# Side-chain replacements in a nanobody designed against ribosomal protein bS6

The target was small ribosomal subunit protein bS6 from Spirochaetota.

Target sequence: MNRKYEIAFLLREGEPTEHALTRIKENLEKNKSSILKEEKSGVRDLAYEIRKKREKFHRAFYYFIKADARIESLPEIERIFKLDEDIIRYMILVEE

Starting nanobody, numbered sequentially rather than by an antibody scheme: QVQLQESGGGLVQAGGSLRLSCAASGTVSDIIRMGWYRQAPGKERELVAGIKFFGGATYADSVKSRFTISRDNAKNTVYLQMNSLKPEDTAVYYCAAVVFSPISKIYWGQGTQVTVSS

In silico complex, binder last:
């Protein structure tokens, strides 16, 4: 059973951005899910520094999607997102 | 940061309508969700309606079908159309914005009073 989710991402800037975008799309496709809308908002200064794995980030590429994702696949989709070193942060906004 | 300015509250008779507006300014591109909460005297603040980046809306059961949330992305403004108002809708209504940042944060407006009389 699929549901619609809005997902926000902060991605590492530069060459890593394109690698992360590719892997995000592959992750969804592998899990029988698809992107309905996307917005590549570009690199922005962060309001606050983010630390991830002892690395500090002051800027990130903002990426937003609306996805049609299998409910049963969401845990595996998130597991892969959490392991991706080029995804600084993500947030899933559940549709009701 | 994000600043929220509410308007449109007031006194209205039961069965009437009001339209609330909330204009966002500052770093508005970081906003991933906006919404309206309300707090009646002696009650806790509760979600009334929310709207996501791509327009998906959520409503409290008590206002479903009577209230409509909408968003004007060009003006960074969210609206709450409130129809068929009842005395139990009397409350201070607060605009809220959820910002996607290193520290997820909810920004609040100052509140606008809505009073529905019999």
């Amino acid at each position: 059973m699929n549901r619609k989710y809005e997902i926000a991402f902060l991605l590492r800037e530069g060459e890593p951005t394109e690698h992360a975008l590719t892997r995000i799309k592959e992750n969804l496709e592998k899990n029988k899910s698809s992107i309905l809308k996307e917005e590549k908002s570009g690199v922005r200064d962060l309001a606050y520094e983010i630390r991830k794995k002892r690395e500090k980030f002051h800027r990130a590429f903002y990426y937003f999607i609306k996805a049609d994702a299998r409910i049963e696949s969401l845990p595996e989709i998130e597991r892969i997102f959490k392991l991706d070193e080029d995804i600084i942060r993500y947030m899933i906004l559940v549709e009701e | 940061q994000v600043q929220l300015q509410e308007s449109g509250g007031g006194l209205v008779q039961a069965g009437g309508s009001l339209r609330l507006s909330c204009a966002a300014s500052g770093t508005v591109s970081d906003i991933i969700r906006m919404g309206w909460y309300r707090q009646a005297p002696g009650k806790e603040r509760e979600l009334v309606a929310g709207i996501k980046f791509f327009g998906g809306a959520t409503y409290a059961d008590s206002v479903k079908s009577r209230f409509t949330i909408s968003r004007d992305n060009a003006k960074n403004t969210v609206y709450l159309q409130m129809n068929s108002l009842k005395p139990e809708d009397t409350a201070v209504y607060y605009c809220a914005a959820v910002v996607f940042s290193p520290i997820s944060k909810i920004y609040w407006g100052q509140g606008t009073q809505v009073t529905v009389s019999s």

All structures and outcomes below were computational predictions, not laboratory measurements.

(1) Replacing lysine 52 with arginine in CDR2 and phenylalanine 100 with alanine in CDR3 was predicted to be very harmful to binding. No reliable complex emerged. In the starting design, Lys52 formed a salt bridge with target Glu95, and Phe100 lay against target Ala8, Phe9, Leu10, Arg89, Tyr90 and Met91. Arginine preserved the charge, but alanine probably left that largely nonpolar patch uncovered. The starting design remained the template, the best design so far.

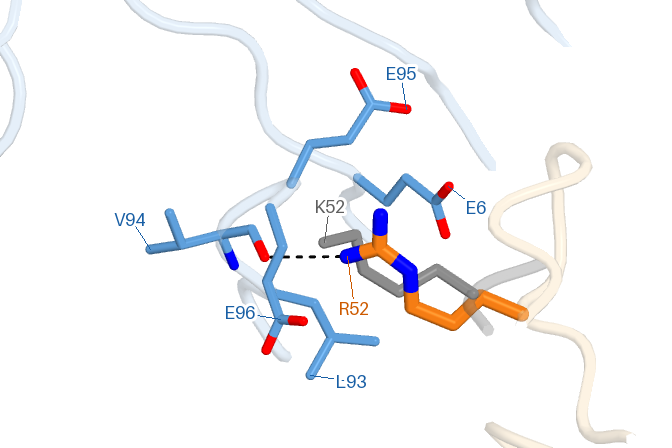
Lysine 52 to arginine near target Glu6, Leu93 and Glu95, with the old side chain gray, the new one orange and target residues blue. Each close-up shows one of several predicted models, with close polar atoms joined by dashes; the text goes by what most predictions agree on, which may be fewer bonds.

(2) Against the template, the CDR2 replacements lysine 52 to phenylalanine and phenylalanine 53 to arginine likely won on binding by a wide margin. Phe52 gave up lysine's polar bonds and rested on target Glu6, Leu93, Val94 and Glu95. Arg53 kept the backbone hydrogen bond to target Glu6 and the contact with Phe64, while forming a salt bridge with Glu39, which the old ring had merely touched. Pairing that acidic residue plausibly helped, although the two effects were not separated. Both replacements entered the template.

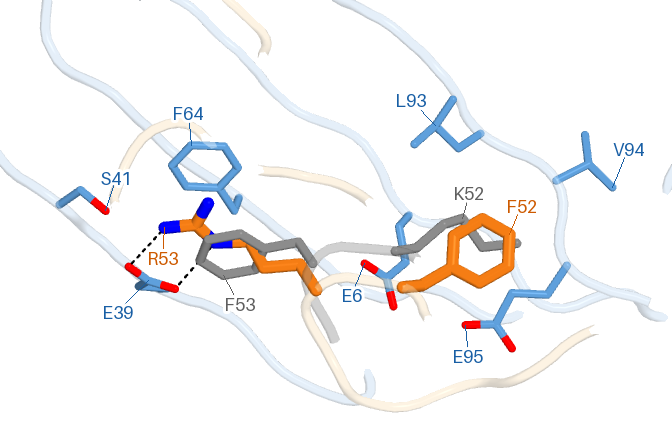
Lysine 52 to phenylalanine and phenylalanine 53 to arginine, with target Glu6, Glu39, Phe64 and Leu93.

(3) With glycine 56 changed to serine in CDR2 and isoleucine 103 to leucine in CDR3, the complex was expected to form less readily. Ser56 added hydrogen bonds to target Lys66 and Glu95, and Leu103 met target Tyr48 as isoleucine had. Binder Ser101 lost contact with target Leu10, but the contacts offered no clear explanation. The template was kept.

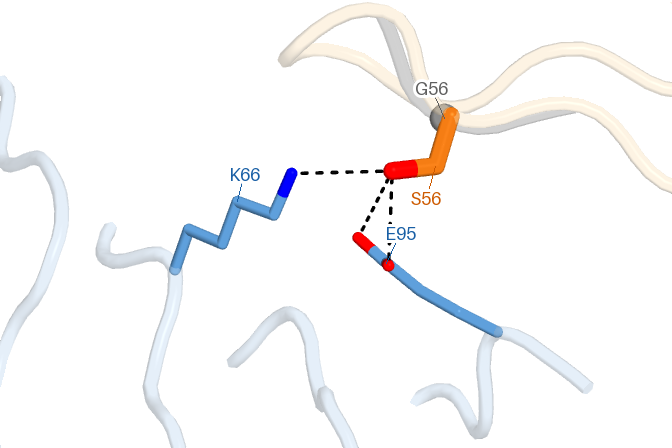
Glycine 56 to serine beside target Lys66 and Glu95.

(4) In the variant changing isoleucine 32 to threonine in CDR1 and phenylalanine 100 to serine, the predicted hold on the target was much weaker. The nanobody could not be placed with confidence. Ile32 had covered target Phe64, Met91 and Leu93, so both replacements put small hydroxyl-bearing side chains at hydrophobic sites, probably a poor match. Neither was retained.

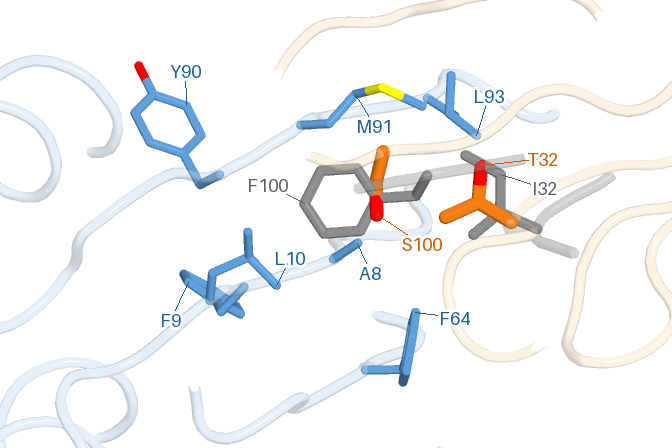
Isoleucine 32 to threonine and phenylalanine 100 to serine, with target Phe9, Leu10, Phe64 and Leu93.

(5) The CDR3 variant with phenylalanine 100 changed to asparagine and serine 104 to glutamate was, as modelled, a far weaker binder. Again no dependable arrangement was found. An amide was presumably a poor substitute for the ring, and glutamate brought a charge to a position that had touched nonpolar target Met91. The template stood.

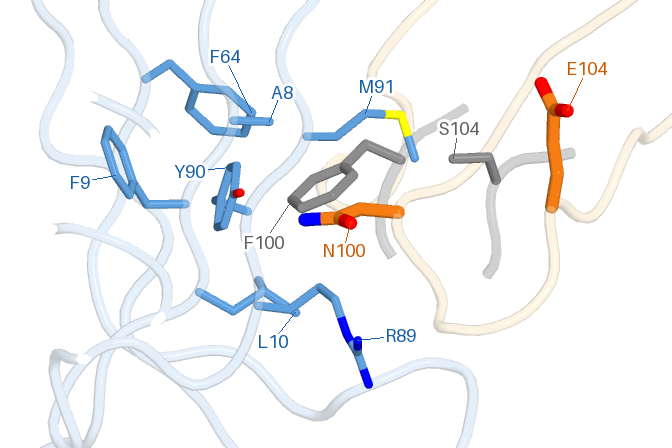
Phenylalanine 100 to asparagine and serine 104 to glutamate, with target Leu10, Arg89 and Met91.

(6) Judged against the template, changing isoleucine 32 and CDR2 phenylalanine 54 both to valine gave a much looser predicted hold. Val32 lost only target Met91. Val54 still reached target Phe64, Ile65 and Lys66 but lost Glu6, Lys37, Glu38 and Glu39, and the backbone hydrogen bonds from binder positions 53 and 54 to target Glu6 both disappeared. Valine seemed too small to span the ring's site, and the variant was discarded.

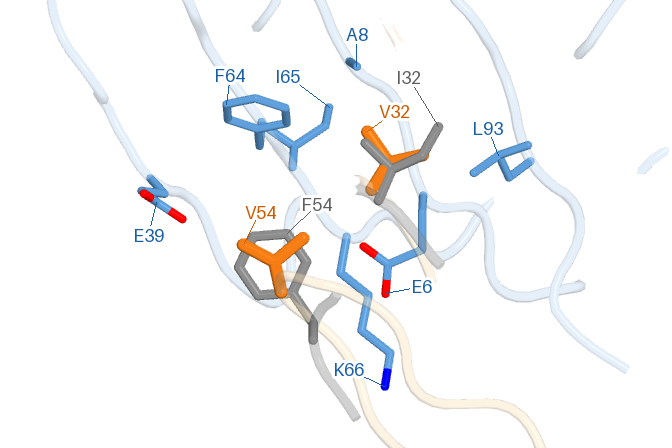
Isoleucine 32 and phenylalanine 54 to valine, with target Glu6, Phe64, Lys66 and Leu93.

(7) For predicted binding, isoleucine 32 to valine combined with serine 101 to aspartate in CDR3 was beneficial. Val32 again touched target Phe64 and Leu93. Asp101 kept serine's hydrogen bond to target Tyr62 and traded contact with Leu10 for a hydrogen bond to the Ala47 backbone, a suitable partner for a carboxylate. Both replacements were carried forward. Valine's acceptance here pointed to position 54 as the main problem in variant 6.

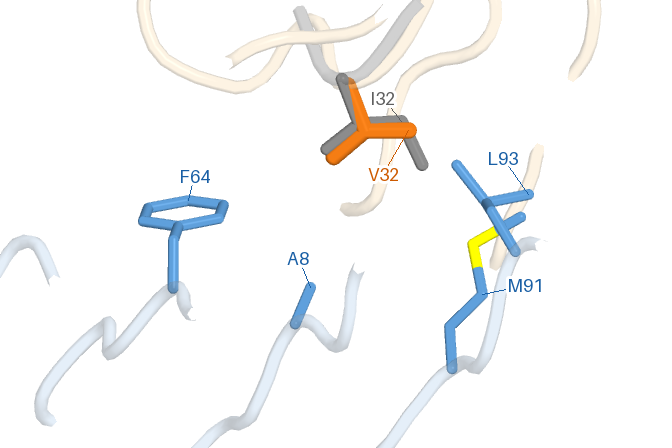
Isoleucine 32 to valine among target Ala8, Phe64, Met91 and Leu93.

(8) The CDR3 pair valine 98 to threonine and phenylalanine 100 to methionine likely lost to the template on binding. Val98 had only grazed target Met91, and Thr98 made no lasting contact. Met100 covered the same patch as phenylalanine, while binder Pro102 lost target Ile50. A flexible hydrophobic chain may have filled the site less snugly than a rigid ring. Neither replacement was adopted.

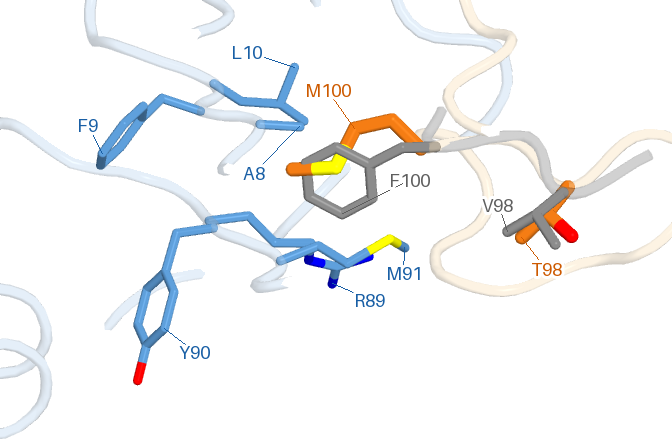
Phenylalanine 100 to methionine and valine 98 to threonine, with target Leu10, Tyr90 and Met91.

(9) After the CDR2 replacements arginine 53 to glutamate and glycine 56 to phenylalanine, the complex was predicted to form far less readily. No trustworthy binding geometry resulted. Glutamate probably turned the salt bridge with target Glu39 into repulsion, and a ring may have been hard to accommodate where glycine had just brushed target Glu95. The template was unchanged.

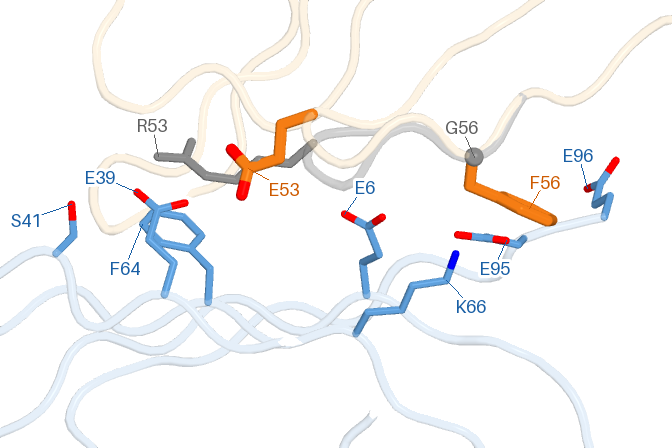
Arginine 53 to glutamate and glycine 56 to phenylalanine, laid onto the template's pose near target Glu39, Lys66 and Glu95.

(10) With serine 29 changed to phenylalanine in CDR1 and proline 102 to alanine in CDR3, the computed hold was stronger. Serine had scarcely reached target Arg44, whereas Phe29 lay against Arg44 and Tyr62, both good partners for an aromatic ring. Ala102 lost target Leu46 but kept Tyr48 and Ile50, and binder positions 101, 102 and 104 all gained hydrogen bonds to target Arg89. These gains apparently outweighed the loss of binder Asp30's salt bridge with target Arg44. The variant became the template.

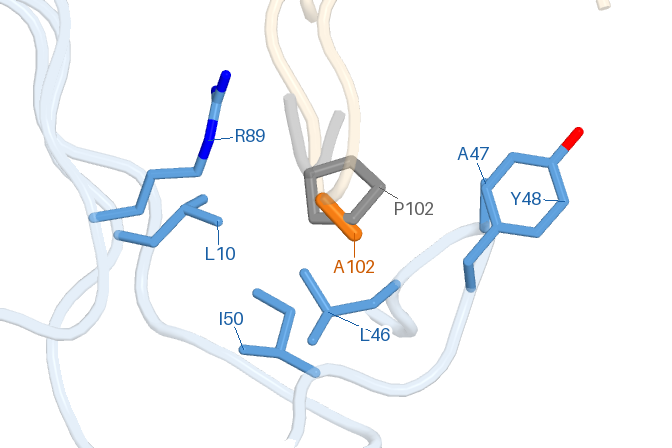
Proline 102 to alanine near target Leu46, Tyr48, Ile50 and Arg89.

(11) The variant taking phenylalanine 29 to glutamate and phenylalanine 100 to tyrosine appeared in the model to be a much weaker binder. Despite its complementary charge, Glu29 made only marginal contact with target Arg44, and it lost Tyr62. Tyr100 hydrogen-bonded to the backbone of target Tyr90 but no longer touched Phe9. Lost ring packing at 29 or a hydroxyl in the nonpolar site at 100 could have been responsible. Both were dropped.

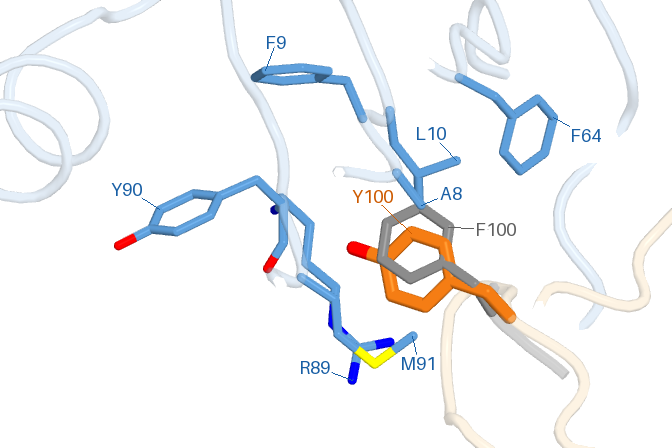
Phenylalanine 100 to tyrosine among target Phe9, Leu10, Tyr90 and Met91.

(12) With phenylalanine 29 changed to methionine and alanine 102 to serine, the predicted hold was neither firmer nor looser than the template's. Met29 kept target Arg44 but lost Tyr62, and binder Asp30 regained its salt bridge with Arg44. Ser102 preserved alanine's contacts and added a hydrogen bond to the backbone of target Tyr48. Gains and losses may have balanced, and the template was retained.

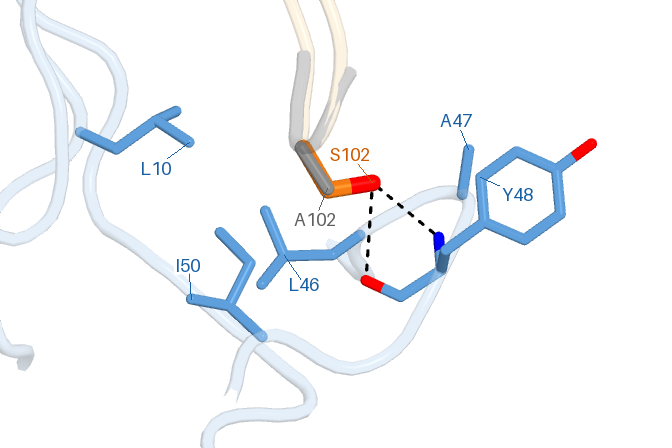
Alanine 102 to serine beside target Ala47, Tyr48 and Ile50.

(13) In CDR3, phenylalanine 100 to tryptophan with lysine 105 to tyrosine was computed to harm binding greatly. Trp100 kept the existing contacts and also reached target Phe64. Tyr105 leaned on target Tyr48 in place of lysine's hydrogen bond, and binder Ser104 lost its bond to target Arg89. The larger rings may have disturbed the loop's fit. The variant was set aside.

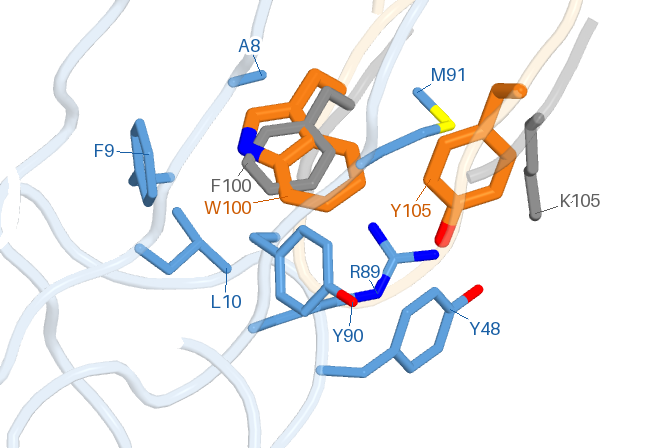
Phenylalanine 100 to tryptophan and lysine 105 to tyrosine, with target Leu10, Tyr48, Arg89 and Met91.

(14) Against the template, phenylalanine 29 to serine with phenylalanine 54 to tryptophan likely lost on binding. Ser29 hydrogen-bonded to target Arg44 but gave up the ring's packing on Arg44 and Tyr62. Trp54 touched the same target residues as phenylalanine, so its extra bulk brought no evident compensation. Neither was carried forward.

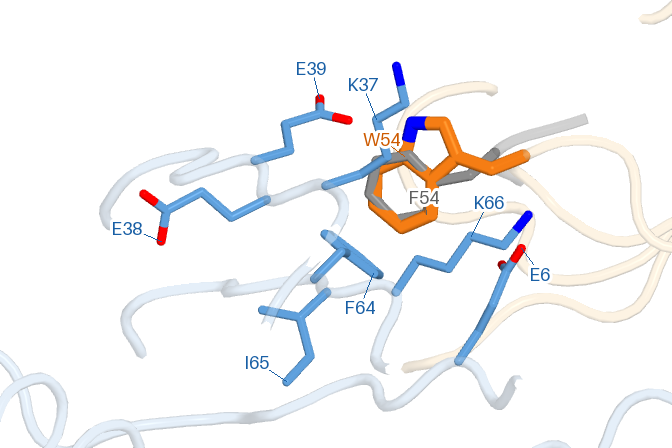
Phenylalanine 54 to tryptophan near target Glu6, Lys37, Phe64 and Lys66.

(15) When phenylalanine 54 was changed to tryptophan and alanine 102 to leucine, the complex was expected to form much less readily. Trp54 again reproduced the old contacts. Leu102 added packing against target Arg89, but binder Asp101 lost its hydrogen bonds to target Ala47 and Tyr62. The larger penalty than in variant 14 suggested that leucine crowded its neighbor out of position. The template stayed in place.

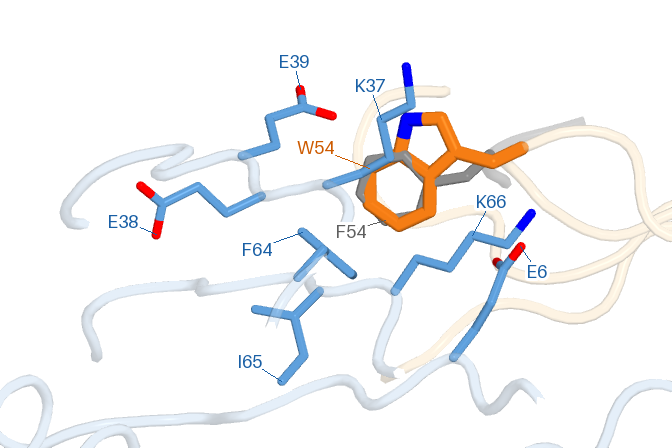
Phenylalanine 54 to tryptophan with target Glu38, Glu39, Phe64 and Ile65.

(16) In the variant changing phenylalanine 52 to asparagine and aspartate 101 to tyrosine, the modelled hold was far weaker. Asn52 hydrogen-bonded to target Glu6 and Glu95 but left Leu93 and Val94. Tyr101 spread over target Leu10, Leu46, Ala47, Tyr48, Ile50 and Tyr62 while losing the backbone bond to Arg89. Binder Arg53 and Phe54 both lost their backbone bonds to target Glu6, so a disturbed CDR2 may have outweighed the new contacts. Neither replacement was kept.

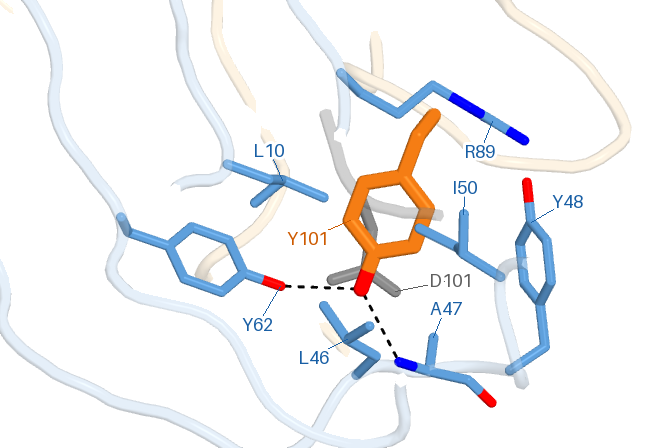
Aspartate 101 to tyrosine among target Leu10, Ala47, Tyr48 and Tyr62.

(17) The variant with threonine 58 changed to leucine in CDR2 and phenylalanine 100 to tryptophan was seemingly a weaker binder in the model. Leu58 made fuller contact with target Glu96, and Trp100 added target Tyr62, Phe64 and a hydrogen bond to the Phe9 backbone. These gains did not explain the decline, although it fitted variant 13 in suggesting that tryptophan was oversized here. The template was preserved.

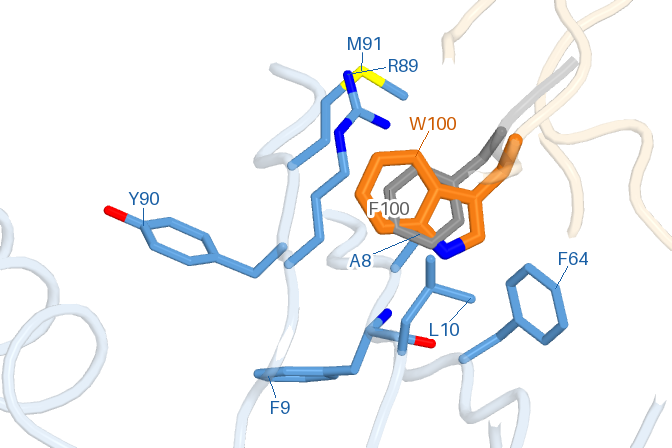
Phenylalanine 100 to tryptophan among target Phe9, Leu10, Phe64 and Tyr90.

(18) Judged against the template, threonine 58 to asparagine with alanine 102 to proline gave a looser predicted hold. Asn58, like threonine, hardly reached target Glu96. Pro102 matched alanine's contacts, but binder Asp101 no longer packed against target Ala47. Proline's rigidity may have constrained the loop, though the contacts left the cause unclear. The variant was not adopted.

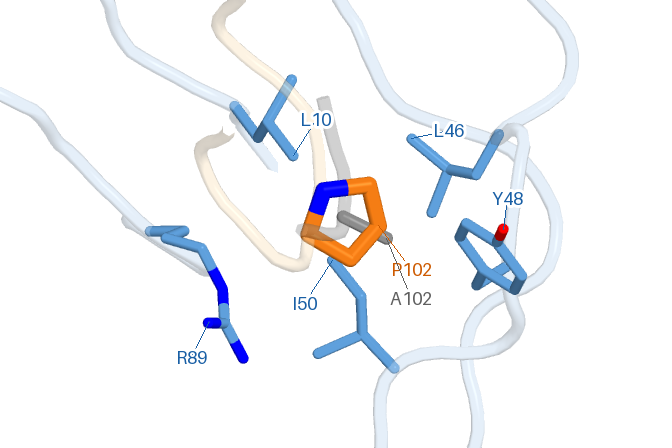
Alanine 102 to proline near target Leu46, Tyr48, Ile50 and Arg89.

Variant 10 was the best design overall, with a confidently modelled interface and much better predicted binding than the starting nanobody. It carried Phe29, Val32, Phe52, Arg53, Asp101 and Ala102.

Final sequence: QVQLQESGGGLVQAGGSLRLSCAASGTVFDIVRMGWYRQAPGKERELVAGIFRFGGATYADSVKSRFTISRDNAKNTVYLQMNSLKPEDTAVYYCAAVVFDAISKIYWGQGTQVTVSS

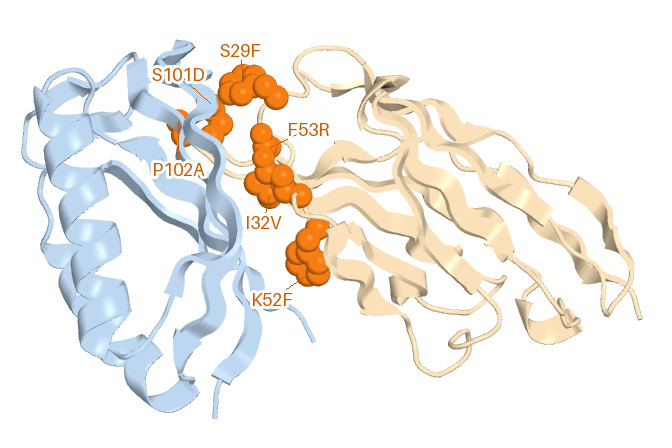
The final complex, with the target pale blue, the binder pale orange and side chains that differ from the start as orange spheres.

Because replacements came in pairs, preferences at single positions remained inferences. The predictions favored phenylalanine at binder position 100, over target Ala8 to Leu10 and Arg89 to Met91, and at 54, between target Glu6, Lys37 to Glu39 and Phe64 to Lys66. Every variant that altered either ring fared worse, even with tryptophan. They also favored a positive side chain at 53 facing target Glu39, and hydrophobic cover for target Leu93 from a ring at 52 and an aliphatic residue at 32. Position 29 was best served by phenylalanine or methionine against target Arg44.

In CDR3, the predictions favored aspartate at 101, bonded to target Ala47 and Tyr62, and a small residue such as alanine or serine at 102, with the loop hydrogen-bonded to target Arg89. They argued against small or polar residues at 100, negative charge at 53, bulk at 101 or 102, and added contacts that came at the expense of the CDR2 backbone bonds to target Glu6.